Q: The target is a DUF192 domain-containing protein: MKEKIYIEGKVVEAYIADTFFKRLTGYMFRKKPHHEAILLKPCNSIHTFFMFFNIDVYLLDENMNVIKKIKNLTPWKILPPMKGVKYVLEVPAT

The starting nanobody is: QVQLVESGGGLVQTGDSLRLSCAASGRTSGIVVMGWFRQAPGKERELVAAIALFNGSTYYADFAKGRFTISRDNAKNMLYLRMSSLKPEDTAVYYCAALVVEGFGPNPIYKAYWGQGTQVTVSS

This is the structural model for those sequences.
Amino acid sequence: MKEKIYIEGKVVEAYIADTFFKRLTGYMFRKKPHHEAILLKPCNSIHTFFMFFNIDVYLLDENMNVIKKIKNLTPWKILPPMKGVKYVLEVPAT
Amino acid sequence: QVQLVESGGGLVQTGDSLRLSCAASGRTSGIVVMGWFRQAPGKERELVAAIALFNGSTYYADFAKGRFTISRDNAKNMLYLRMSSLKPEDTAVYYCAALVVEGFGPNPIYKAYWGQGTQVTVSS
């Protein structure tokens, strides 16, 4: 399922990762992005293992407000549980 | 907790082959990815190869393609790296790593575990 998400003054179409395996997998194994964006919900921790491109990460509260943006997160990283974060939007970095 | 112990390193000559092993123990049921990283003196740790345990997908860094093979024995919780056609630039400490998922509810927790490393030295 996909949804349009308003973020930073623009609309992105996000694949909704709302199951354990959808959230675990994300952009794993993809040489090129297969989705414009992925919304992990619920989510307060992510990994970039087995990714082949950088992503921008938007950390969101329960109302979809941006708490923080992490630019150009590289593969093979873990962001441990982050306080106040309820959703994570992942967007391939340009 | 997951413990990773590497073995099989040593001093070899250019052109030799070597197999590294990594024994995983502890709460291993949550391991979803395993891999090998290496670090040469004065350099950053870099990925060598990885395997996703839930579907068997493998990845190799460009320098490893055609020379190195990652494999796993699920029954023994062993990860292997077979290295062939070794070169002096392959000299490094080789680390085993695991990505673990803890808590299988709607908010899984990811953790990475690292071994202590095993030295590989390739002489000319």

A: Every statement here about structure or binding rests on computation, not on experimental measurement.

Q: Numbering each chain sequentially, what does Gly105Ser do in the binder's CDR3?

A: It ranks about the same as the starting design, which remains the parent. Glycine grazes target Phe20 and Arg23, and serine grazes only Arg23, so the position seems peripheral.

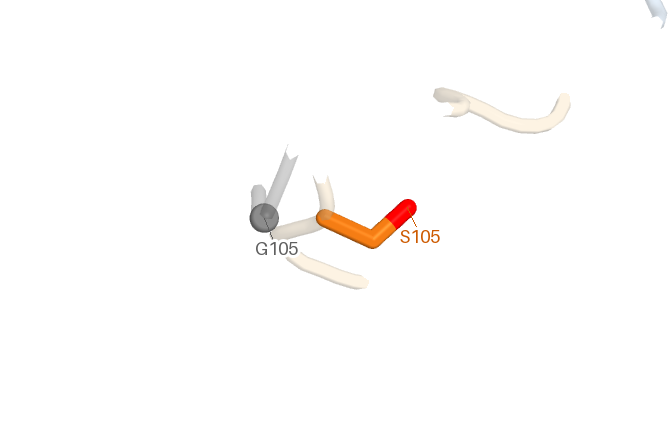
Gly105Ser, with the old residue gray and the new orange; target residues, blue in close-ups, are too distant to be drawn. Only one of the repeated predictions is pictured each time, with dashes for its possible hydrogen bonds; the text follows the consensus of the predictions, so the two can differ.

Q: What about Gly103His + Tyr110Phe + Ala112Ser?

A: The calculation is neutral, so the parent stays. Binder Phe110 keeps tyrosine's contacts with target Leu24, Ser45, Ile46 and His47, adding Ile78 and a backbone hydrogen bond to Ser45. Positions 103 and 112 remain marginal. Tyrosine's hydroxyl appears dispensable.

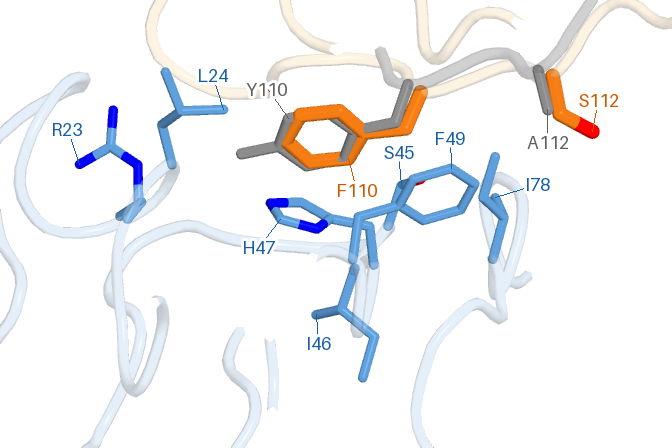
Tyr110Phe + Ala112Ser near target Leu24, His47 and Ile78.

Q: How does Phe54Lys + Ile109Ser + Tyr110Arg fare?

A: It is a large predicted loss. In the parent, Phe54 lies against target Met28 and Phe29, and Ile109 against target Pro81. The variant cannot be placed reliably. Charged and polar groups probably suit these largely nonpolar surfaces poorly, though no single change can be blamed.

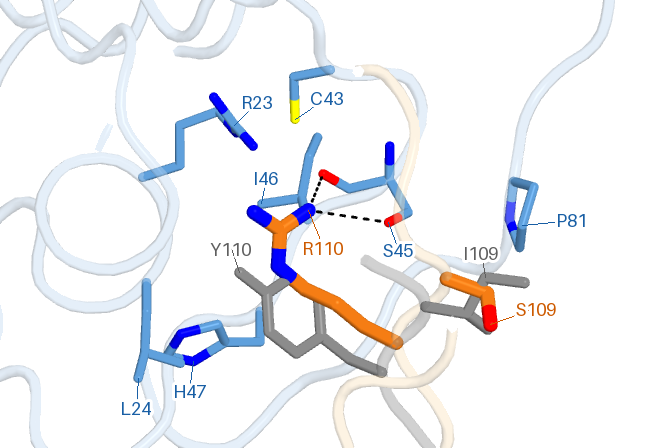
Ile109Ser + Tyr110Arg near target Leu24, His47 and Pro81.

Q: And Pro106Tyr + Asn107Pro + Tyr110Ile?

A: This ranks far worse, with no dependable binding geometry. The parent's Pro106 and Asn107 both rest on target Pro42. Moving a proline may reshape CDR3, but that effect cannot be separated from losing the ring at 110.

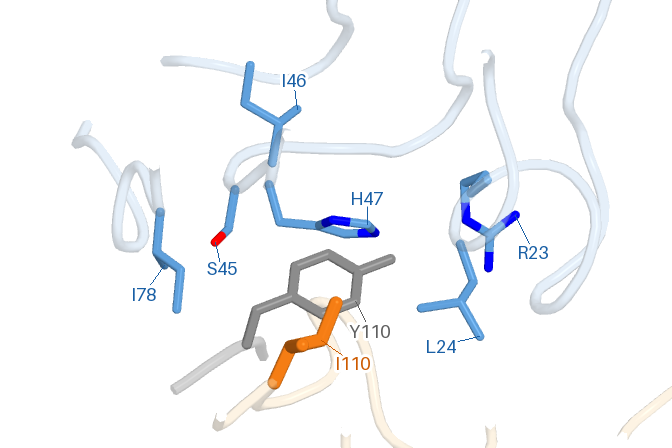
Tyr110Ile beside target Leu24, Ile46 and His47.

Q: What happens with Phe104Tyr?

A: It is roughly level with the parent and is not adopted. Either ring sits against target Phe20, and the added hydroxyl brings no new partner.

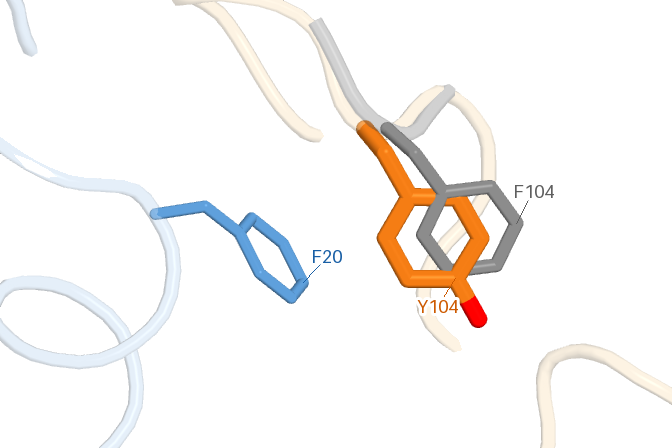
Phe104Tyr beside target Phe20.

Q: What does Ala50Lys do in CDR2?

A: The calculation strongly disfavors it. The binder's alanine nestles against target Phe50 and Trp76, whereas the variant has no trustworthy placement. A long, charged side chain probably cannot be accommodated against those rings.

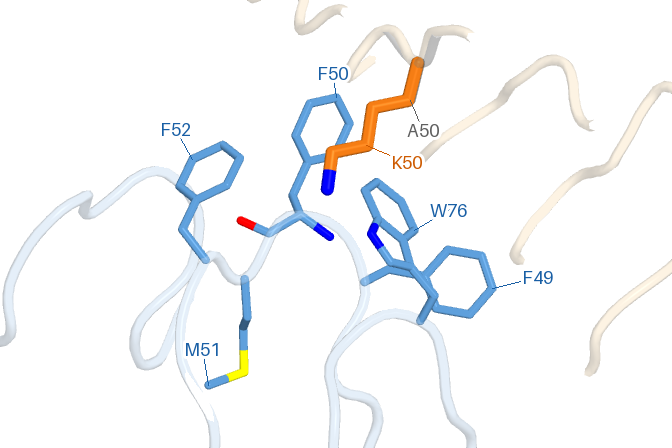
Ala50Lys laid onto the parent's pose, near target Phe50 and Trp76.

Q: How about Ile51Leu + Phe104Ser + Tyr110Ser?

A: It is inferior by the score, and its pose is uncertain. Binder Ile51 only brushes target Phe50, while the serines replace rings that cover target Phe20 and the Leu24 and His47 patch. Lost aromatic packing is a plausible cause.

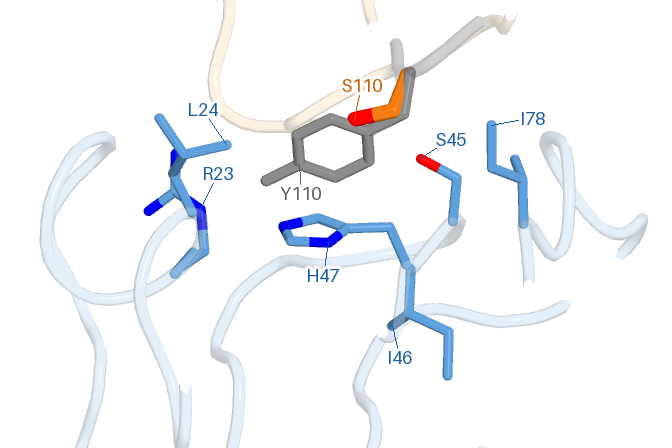
Tyr110Ser near target Leu24, Ser45 and His47.

Q: What comes of Tyr59Val in CDR2?

A: It is a predicted gain and becomes the parent. Valine retains target Phe50 and Phe52 and adds Trp76, although binder Phe104 loses its packing with target Phe20. A compact, branched side chain may fit this aromatic cluster more easily than another ring.

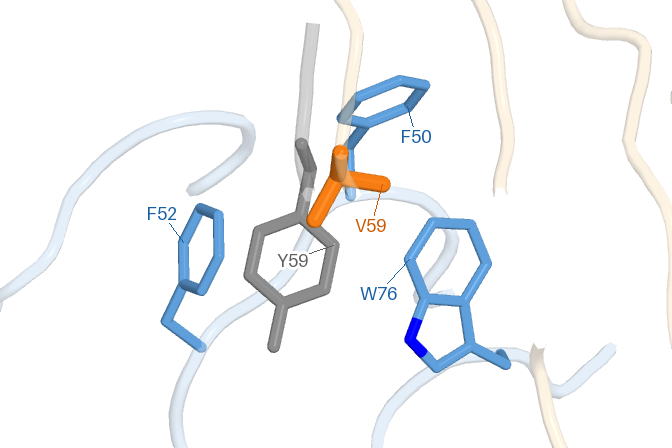
Tyr59Val among target Phe50, Phe52 and Trp76.

Q: And Ala97Val, at the base of CDR3?

A: This ranks better and is carried forward. Alanine has no consistent target contact, while valine just reaches target Phe49. Elsewhere, binder Ser57 gains target Phe50, and binder Phe104 regains target Phe20, so the benefit may be partly indirect.

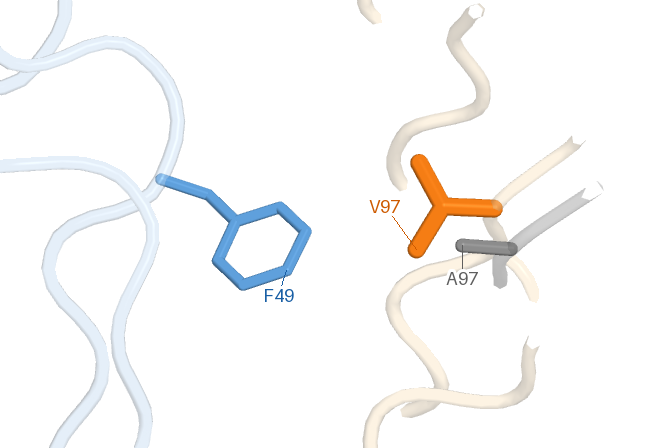
Ala97Val beside target Phe49.

Q: How does Ser57Arg + Gly103Asp + Tyr110Lys compare?

A: It is computed to be highly unfavorable. Binder Arg57 keeps target Phe29 but loses Phe50, and position 103 stays marginal. Where Tyr110 meets target Leu24, Ser45, Ile46, His47 and Ile78, lysine merely skims Ile78. That vacated patch probably contributes.

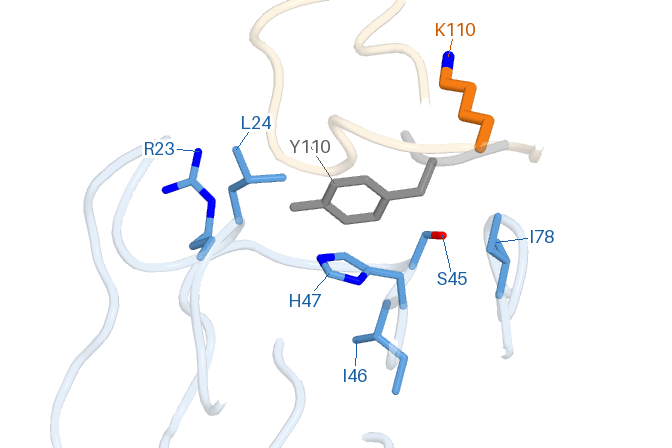
Tyr110Lys near target Leu24, His47 and Ile78.

Q: What if Val59Tyr restores the original residue?

A: The reversal ranks far worse, so valine stays. Tyrosine contacts target Phe50 and Phe52 but gives up Trp76. Binder Ser57 also loses target Phe50, and binder Asn107 loses its hydrogen bond to the target's Cys43 backbone, suggesting that bulk here disturbs the wider fit.

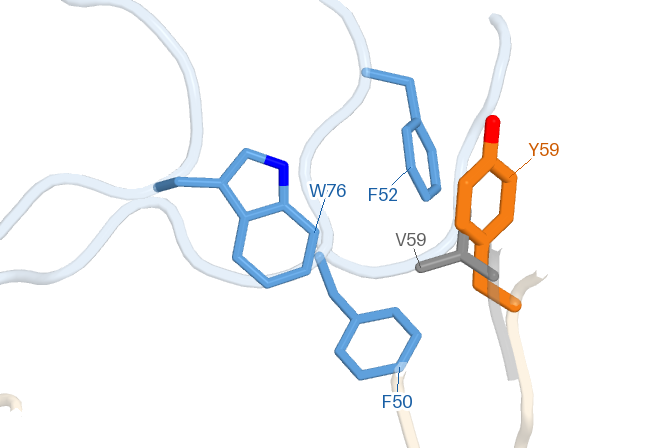
Val59Tyr among target Phe50, Phe52 and Trp76.

Q: What is the result of Val33Ala + Asn107Ser + Ala112Gly?

A: It is favored by the calculation and becomes the parent. Binder Ala33 keeps target Phe50 but releases Phe49. Ser107 hydrogen-bonds to target Asn44 instead of the Cys43 backbone and meets Pro81, while position 112 remains peripheral.

The pose shifts too. Binder framework Arg45 gains target Trp76, and framework Leu47 gains target Phe50 and Phe52, as CDR2 sheds some contacts. Smaller side chains may let the binder settle differently, but the credit belongs to the set.

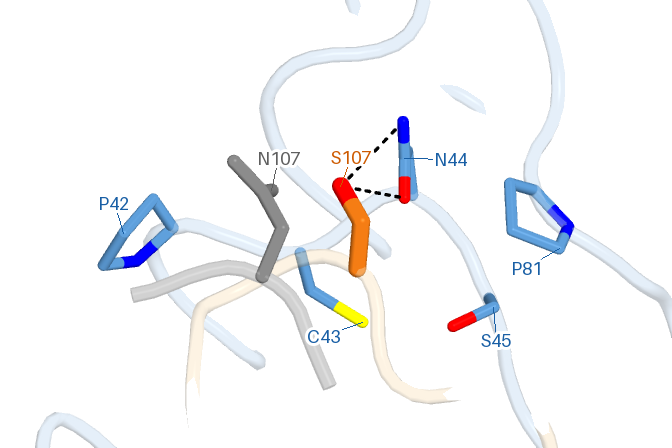
Asn107Ser near target Cys43, Asn44 and Pro81.

Q: Where does Ala33Trp + Ala52Ile + Pro108His land?

A: It is far inferior by the score and yields no reliable pose. The parent's Ala33, Ala52 and Pro108 lie against target Phe50, Phe29 and Phe20, respectively. Larger residues may crowd those rings, and removing proline may loosen CDR3.

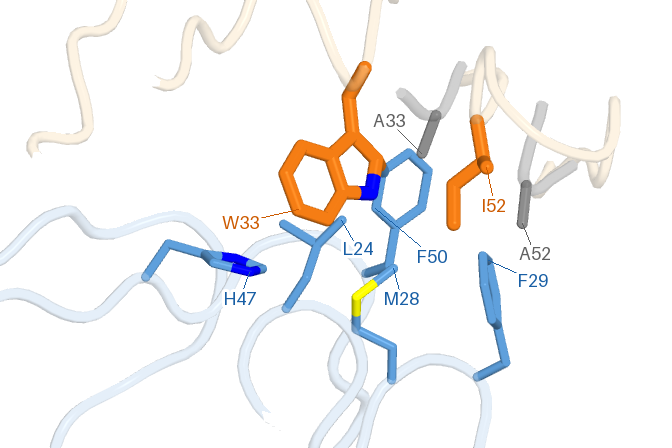
Ala33Trp + Ala52Ile near target Met28, Phe29 and Phe50.

Q: What about Leu99Phe in CDR3?

A: That is a large predicted loss. Leucine contacts target His47 and Phe49, and phenylalanine adds Leu24, Met28 and Phe50. However, binder Arg45, Val97 and Tyr110 lose target Trp76, Phe49 and Leu24, respectively. The ring seems to gain its contacts at other residues' expense.

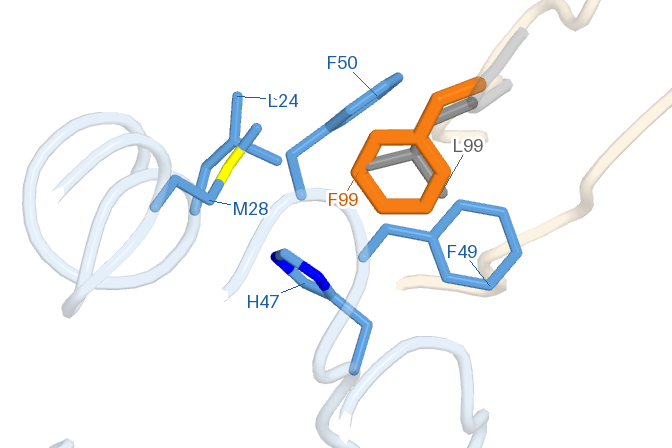
Leu99Phe among target Leu24, Met28, His47, Phe49 and Phe50.

Q: How does Val59Leu do?

A: It ranks worse. In the shifted pose, either residue touches target Phe29 and Phe52. With leucine, binder Ser57 gains target Phe29, but binder Arg45 and Val97 lose target Trp76 and Phe49. The extra length may nudge the binder out of position.

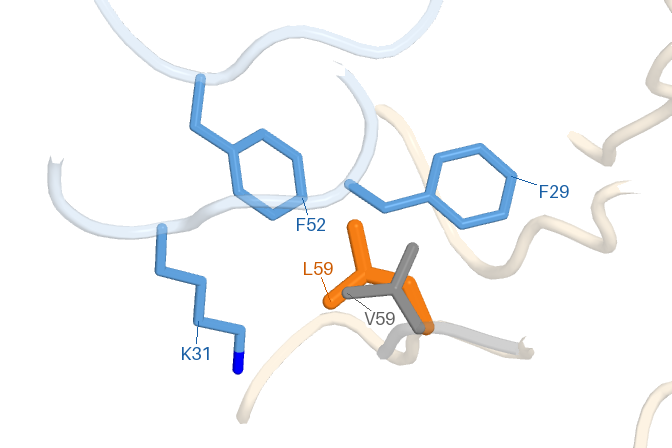
Val59Leu near target Phe29, Lys31 and Phe52.

Q: And Tyr110His?

A: It is computed to be unfavorable, so tyrosine stays. Histidine keeps target Ile46, His47 and Ile78 and hydrogen-bonds to Ser45, but loses Leu24. The new bond apparently does not make up for a smaller, more polar ring.

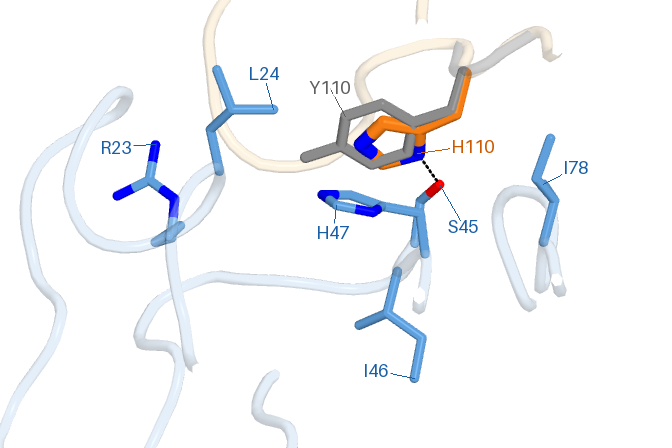
Tyr110His near target Leu24, Ser45 and His47.

Q: Which design ranks best overall?

A: The one carrying Val33Ala + Tyr59Val + Ala97Val + Asn107Ser + Ala112Gly. It ranks far better than the start, and its interface is predicted with confidence.

Its sequence is: QVQLVESGGGLVQTGDSLRLSCAASGRTSGIVAMGWFRQAPGKERELVAAIALFNGSTVYADFAKGRFTISRDNAKNMLYLRMSSLKPEDTAVYYCVALVVEGFGPSPIYKGYWGQGTQVTVSS

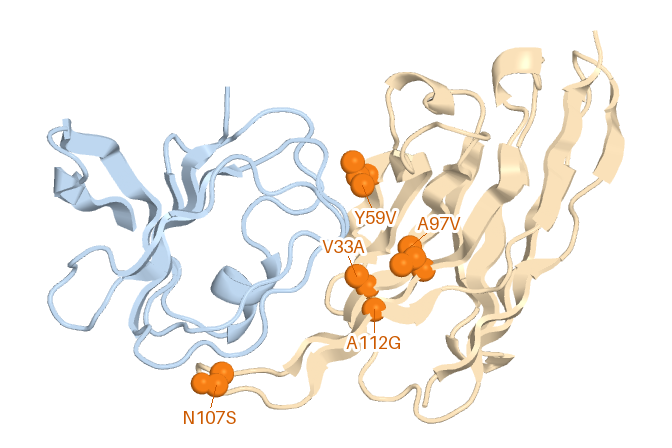
The whole final complex, with the target pale blue, the binder pale orange and side chains that differ from the start as orange spheres.

Q: What does this target want from a binder?

A: The predictions favor compact, nonpolar side chains against the target's aromatic surface of Phe29, Phe49, Phe50, Phe52 and Trp76. The binder supplies alanines at 33, 50 and 52, valines at 59 and 97, and leucines at 47 and 99. Only the two valines have gains isolated by single changes.

They also favor tyrosine or phenylalanine at binder position 110, spanning target Leu24, Ile46, His47 and Ile78. Binder Val101, Phe104 and Pro108 cover target Phe20, with tyrosine tolerated at 104. Modelled polar contacts complete the interface: binder Ser107 hydrogen-bonds to target Asn44, and binder Asp62 forms a salt bridge with target Lys31.

The calculations argue against lysine at 50, leucine or tyrosine at 59, phenylalanine at 99 and histidine at 110. Nonaromatic residues at 110 and much bulkier ones at 33 and 52 also look risky, though that evidence comes from combined changes. An added contact seems worthwhile only when the surrounding fit holds up.